Designing a minibinder against MazG

The target is NTP pyrophosphohydrolase MazG putative catalytic core domain-containing protein.

Target sequence: MSDEHTGLWTAIDGLWHHLEADQPERPGREVLLLRMLKLSEEVGEVAEAVIGATGQNPRKGVTHTWEDVEAELCDVAITALVALRTLTPQAREVFAHHLTRVTARAQAVPRPRPDAPKPGSTP

Starting binder: PSEELKATIREFQRARREQKRLLRRLERSKEPFTDEVVREIVEVVETLRRLVAALFRLMAEEQ

Folding the sequences together gives this model.
């Protein structure tokens, strides 16, 4: 386990502890449902930001930047990691193991011409 | 954007407001979740999932 993951998981643990302190007696099953509802809400924020960045809001046109979309994607990732931490105190190890498996699959299977632009090069 | 896409965006925004309201209510409440609350969560999440899929499809068709 590397030191760069320590900083991330320290922050995720802190967020998780803060949420647990707000409702310390709520049953774990209900806490999980709240995490799932929050995750769904953050995905909705991404979609709203995309609508805003592409100018498709029917009343206001362009209301968001692509930096807003990036921020909402960060919120999705953070929310998912907090939810994983709610499921298990070994969230860090579970995530690292899963990431290793995903990386191994991607490297073992060649993809057809991935000529897609680098991140941040799309309009 | 098409009238269908505009209507779908409005429906999506309404559903998002309902979802945020539910989340805040449950975060403030100390009451156990009833079967009705669990159904509310499922319906809100499914509604949002359906609307996001519809939005992506419609935006792709509009180009």
């Amino acid at each position: 386990m590397s030191d760069e993951h320590t900083g991330l998981w320290t922050a995720i643990d802190g967020l998780w502890h803060h949420l647990e302190a707000d409702q310390p007696e709520r049953p774990g099953r209900e806490v999980l449902l709240l995490r799932m509802l929050k995750l769904s809400e953050e995905v909705g924020e991404v979609a709203e930001a995309v609508i805003g960045a592409t100018g498709q809001n029917p009343r206001k046109g362009v209301t968001h930047t692509w930096e807003d979309v990036e921020a909402e994607l960060c919120d999705v990732a953070i929310t998912a990691l907090v939810a994983l931490r709610t499921l298990t105190p070994q969230a860090r190890e579970v995530f690292a193991h899963h990431l290793t498996r995903v990386t191994a699959r991607a490297q073992a299977v060649p993809r057809p011409r991935p000529d897609a632009p680098k991140p941040g090069s799309t309009p | 954007p098409s009238e269908e896409l505009k209507a779908t965006i409005r429906e999506f925004q309404r559903a998002r407001r309902e979802q945020k309201r539910l989340l805040r209510r449950l975060e403030r409440s100390k009451e156990p979740f009833t079967d009705e609350v669990v159904r509310e969560i499922v319906e809100v999440v499914e509604t949002l999932r359906r609307l996001v899929a519809a939005l992506f499809r419609l935006m792709a068709e509009e180009q």

All structures and binding outcomes described here are computed rather than measured.

1. With the starting binder as the template, what does R28M in helix 1 do? Result: Predicted binding is about the same, and the template stays. Arg28 only grazes the target's Gln23, and methionine finds no steady partner, so this position seems to contribute little.

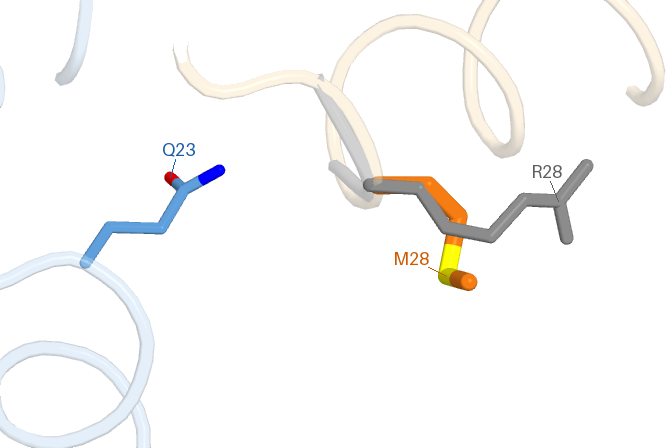
R28M near Gln23, with the old side chain in gray, the new one in orange and the target in blue. The close-ups each come from a single predicted structure, whose polar contacts are dashed; the discussion ignores those that don't recur across predictions.

2. How do L5Y and E27N in helix 1 fare alongside L55W in helix 2? Result: The mutant is expected to be a weaker binder and is dropped. In the template, Leu5 brushes the target's Gln56, Glu27 has a backbone hydrogen bond with Gln23, and Leu55 rests on Ile51. The mutant cannot be placed reliably. Its larger rings may crowd the interface, but no single mutation can be blamed.

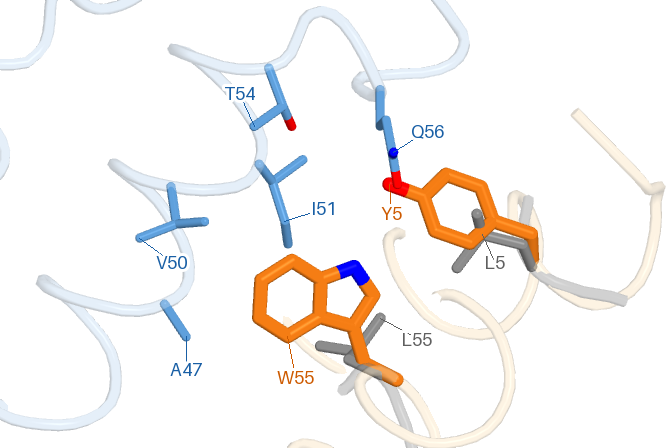
L55W and L5Y, overlaid on the template's pose, near target Ala47, Val50, Ile51, Thr54 and Gln56.

3. Does K20R, which keeps a positive charge in helix 1, make a difference? Result: The predicted effect is neutral, so Lys20 stays. Both side chains lie against the target's Glu41, but arginine loses the salt bridge to Glu45, and binder Ile41 leaves target Leu33. That salt bridge appears dispensable here.

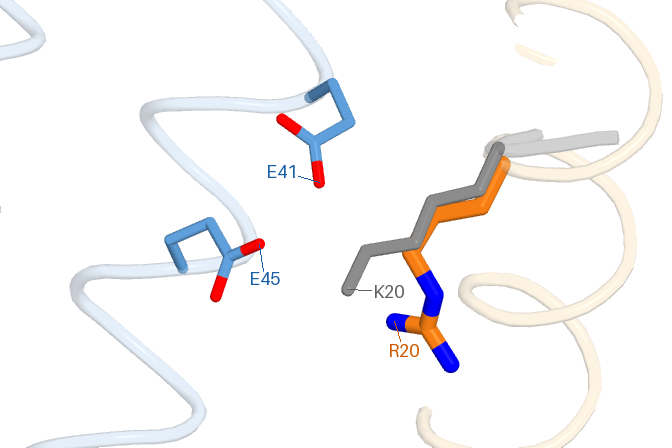
K20R beside target Glu41 and Glu45.

4. What follows from R28Y in helix 1, F33Y in the connecting loop and V38W in helix 2? Result: The trio is predicted to diminish binding and is set aside. Arg28 and Val38 hardly reach the target, whereas Phe33 nestles among its Arg26, Glu30, Leu33 and Leu34. Extra bulk near this patch may fit poorly, though the mutant's position is too uncertain to tell.

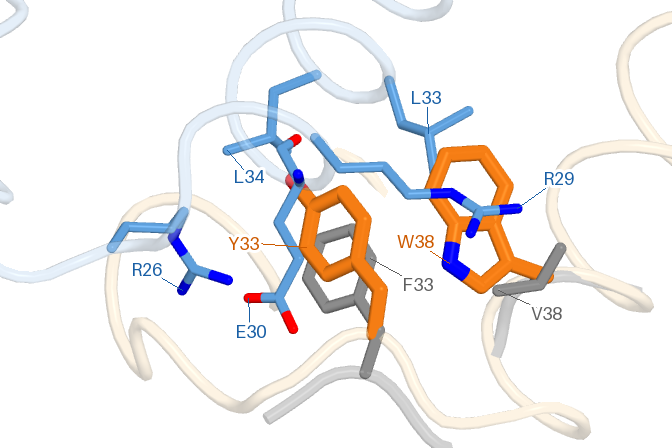
F33Y and V38W, overlaid on the template's pose, near target Arg26, Glu30, Leu33 and Leu34.

5. What if R10E and F12Y in helix 1 accompany F33H in the loop? Result: The predicted effect is negative, and the template stands. Arg10 only skims the target's Arg59, but Phe12 covers its Gly44, Ala47, Glu48 and Ile51. Making both Phe12 and Phe33 more polar could spoil their packing, but there is no dependable model of the new contacts.

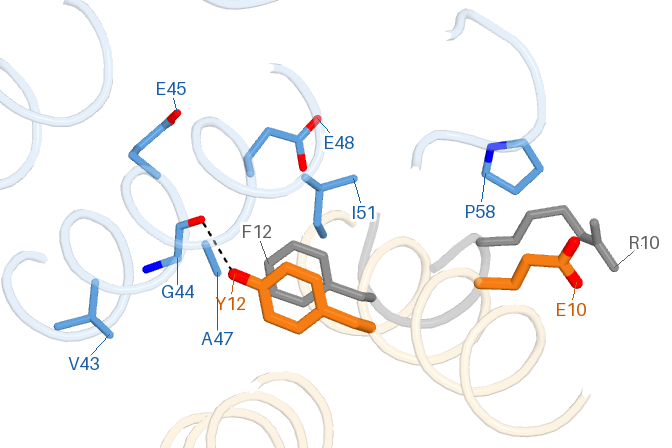
F12Y and R10E with target Gly44, Ala47, Glu48, Ile51 and Pro58.

6. How does F33Y do with L26I and E27Y, near the end of helix 1? Result: Binding is predicted to change little, and none of the mutations is kept. Ile26 touches the target's Leu34 more lightly than leucine does, while Tyr27 settles against it and gives up the bond to Gln23. Tyr33 retains most of phenylalanine's contacts and adds a hydrogen bond to the backbone of target Glu30. Gains and losses may cancel.

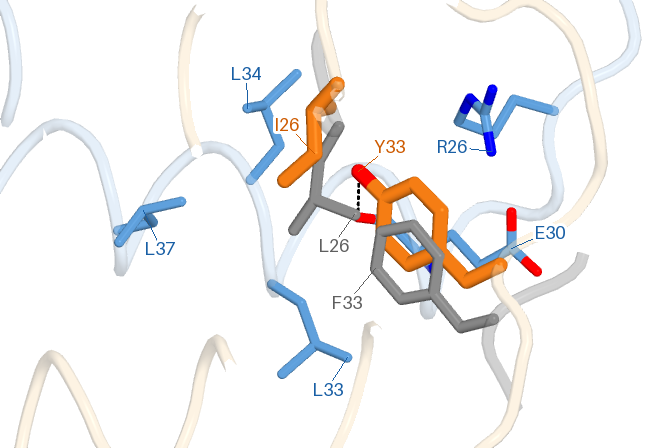
F33Y and L26I with target Arg26, Glu30, Leu33, Leu34 and Leu37.

7. And F33Y with Q19H in helix 1 and M59W in helix 2? Result: A weaker binder is expected, so the template is unchanged. Gln19 hydrogen-bonds to the target's Ser40 and lies against Leu37 and Glu41, while Met59 meets Gln56. No trustworthy arrangement emerges for the mutant. Since mutant 6 tolerates Tyr33, suspicion leans toward the other two mutations, though neither is tested alone.

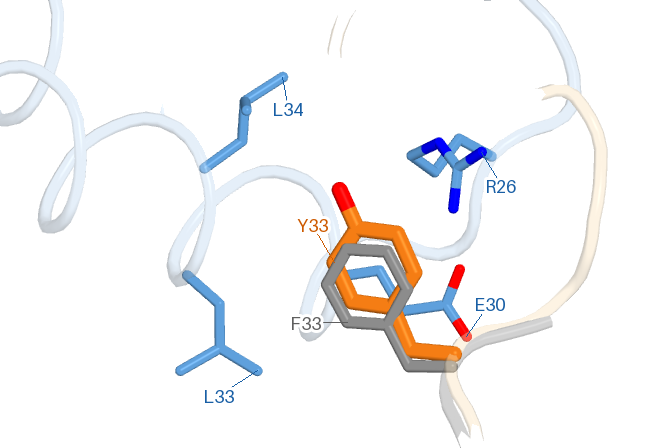
F33Y among target Arg26, Glu30, Leu33 and Leu34.

8. What comes of shortening a helix 1 side chain with L22V? Result: The predicted effect is negligible, and Leu22 remains. Leucine presses on the target's Leu37, which valine scarcely reaches, and binder Leu26 also slips off target Leu34. The interface apparently tolerates looser packing here.

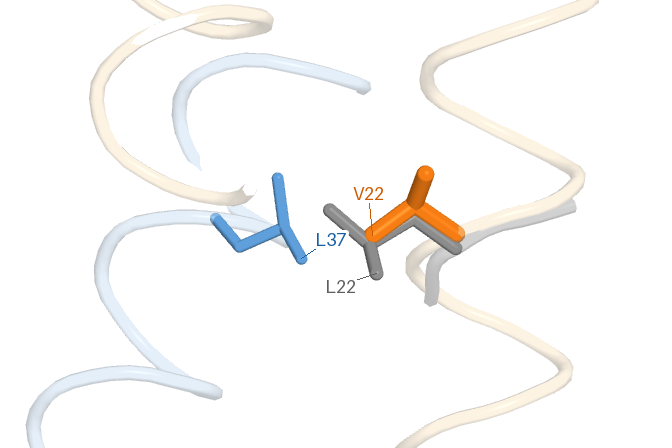
L22V beside target Leu37.

9. What happens with R16H, midway along helix 1? Result: The mutant is expected to be a far stronger binder and becomes the template. Arg16 lies against the target's Gly44 and Glu48 and forms a salt bridge with Glu45. His16 instead sits against Glu41, Gly44 and Glu45, hydrogen-bonding to the last. Binder Gln19 gains a bond to the backbone of target Ser40 but leaves Leu37. Because glycine has no side chain, a compact ring over Gly44 may let the helices fit more closely.

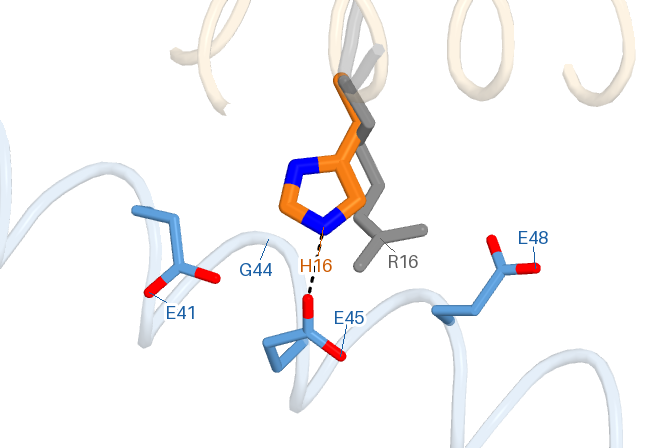
R16H with target Glu41, Gly44, Glu45 and Glu48.

10. How does helix 2 respond to V52Y? Result: This mutation is predicted to diminish binding and is not kept. Val52 barely meets the target's Ala47, whereas tyrosine contacts Val43 and Ala47 and hydrogen-bonds to the Gly44 backbone. However, binder Val45, Leu55 and Phe56 lose their respective contacts with Ser40, Ile51 and Val50, suggesting that the ring props the helix away.

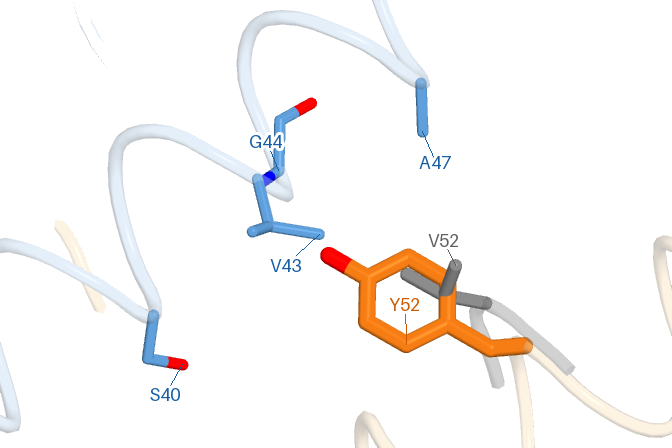
V52Y with target Ser40, Val43, Gly44 and Ala47.

11. What about V45I, also in helix 2? Result: It is predicted to boost binding and joins the template. Isoleucine keeps valine's contacts with the target's Leu37 and Ser40 and also reaches Met36. The added carbon probably fills hydrophobic space, outweighing a lost backbone hydrogen bond between binder Leu26 and target Arg26.

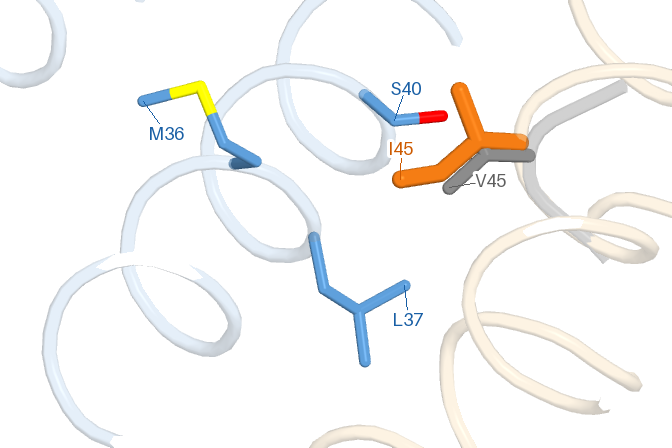
V45I with target Met36, Leu37 and Ser40.

12. Does R28N, at the end of helix 1, matter? Result: Predicted binding holds level, so Arg28 stays. Either residue makes only glancing contact with the target's Gln23, consistent with the indifference seen in mutant 1.

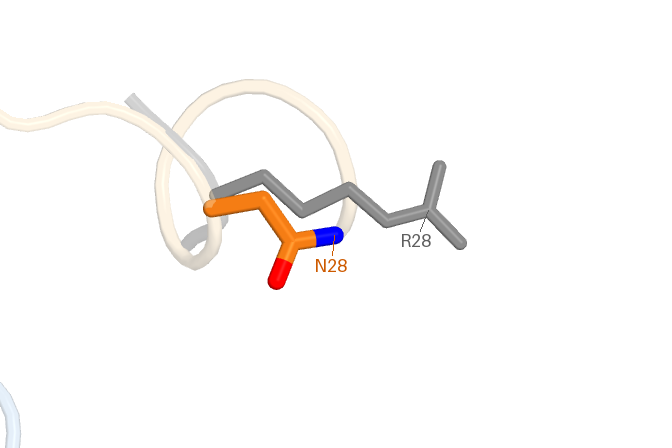
R28N, with no target residue near enough to draw.

13. What is the effect of L23P and L26K in helix 1 with I41M in helix 2? Result: The predicted effect is strongly negative, and the mutant is discarded. The three original side chains cover the target's Leu33, Leu34 and Leu37. Proline tends to break helices, and lysine brings charge to a greasy surface. Either could hurt, but the mutations are not separated and the mutant's placement is unreliable.

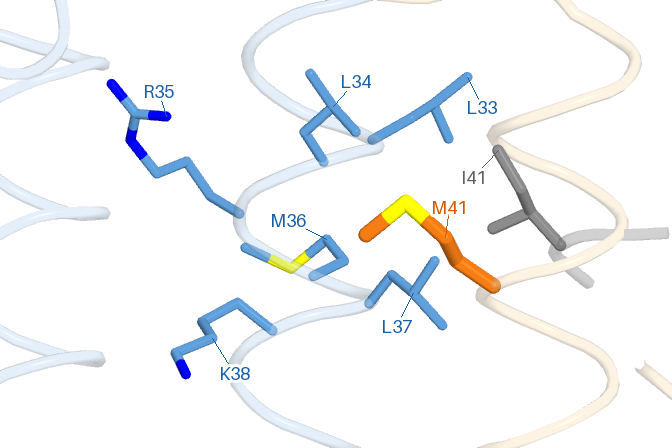
I41M, overlaid on the template's pose, near target Leu33, Leu34, Met36 and Leu37.

14. How does L5K, early in helix 1, turn out? Result: The mutant is expected to be a weaker binder, so Leu5 is retained. Leucine only brushes the target's Gln56, while lysine hydrogen-bonds to it. The contacts do not explain the decline.

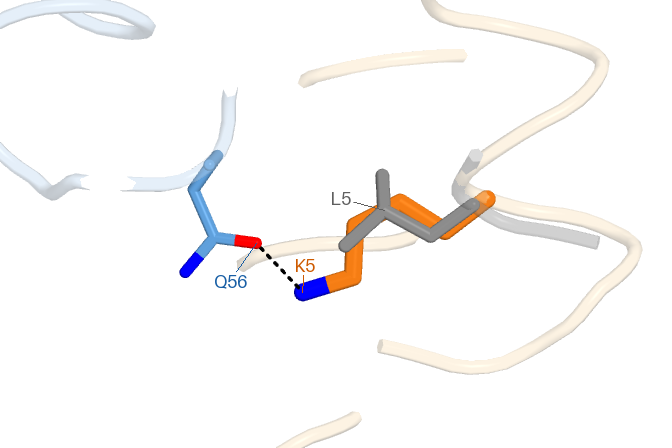
L5K beside target Gln56.

15. What do V38R, L48I and L55V do together in helix 2? Result: The predicted effect is positive, and all three enter the template. Their own contacts change little: Arg38 still meets the target's Leu33, Ile48 grazes Ser40, and Val55 rests on Ile51. Elsewhere, binder Gln13 gains a hydrogen bond to target Glu48, and binder Gln19 and Val52 settle onto Leu37 and Ala47. A subtle reseating may explain the gain, with no one mutation earning the credit.

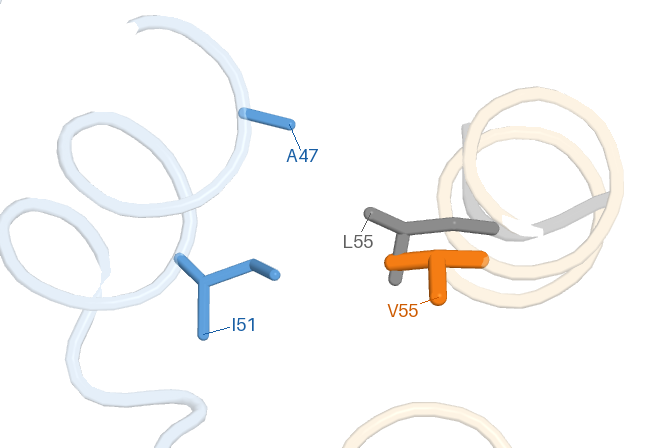
L55V with target Ala47 and Ile51.

16. What results from Q13E, H16R and L23R along helix 1? Result: The set is predicted to diminish binding sharply and is rejected. Glu13 trades a hydrogen bond to the target's Glu48 for a salt bridge to Arg59, and Arg16 pairs with Glu45 and Glu48. Arg23 keeps leucine's contacts and pairs with target Glu41, but sits near the like-charged Lys38. Binder Gln19 loses its bond to the Ser40 backbone. Given mutant 9, removing His16 probably accounts for much of the decline.

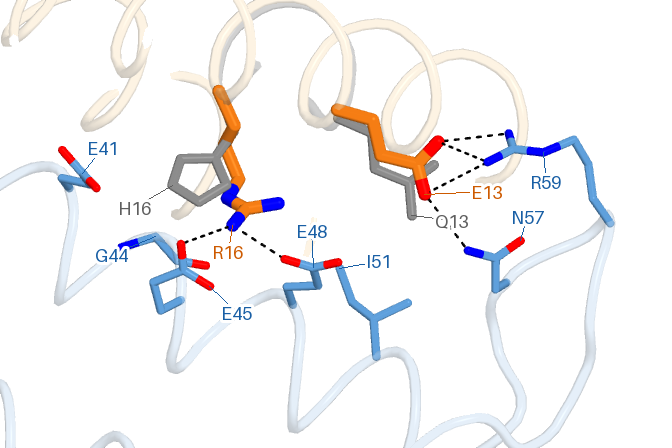
H16R and Q13E with target Glu41, Gly44, Glu45, Glu48, Asn57 and Arg59.

The best design overall is mutant 15, carrying R16H, V38R, V45I, L48I and L55V. Its interface is modelled with confidence, and it is expected to be a far stronger binder than the start.

Final binder: PSEELKATIREFQRAHREQKRLLRRLERSKEPFTDEVRREIVEVIETIRRLVAAVFRLMAEEQ

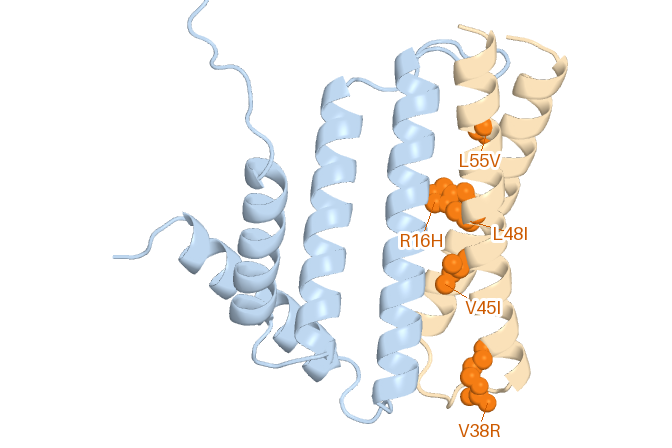
The final complex, with the target in pale blue, the binder in pale orange and side chains that differ from the start as orange spheres.

For this target, the predictions favor a compact histidine at binder position 16, lying over target Gly44 and bonding to Glu45, and an isoleucine at 45 that reaches target Met36 and Leu37. Around them, the favored design keeps aromatic rings at 12 and 33, glutamines at 13 and 19 for hydrogen bonds, and hydrophobic residues at 23, 26 and 41 against the target's leucine patch. Position 28 appears permissive. The predictions argue against arginine at 16, a bulky ring at 52, lysine at 5 and, less certainly, proline or positive charge at 23 and lysine at 26. Overall, they favor a close fit over simply adding salt bridges or hydrogen bonds.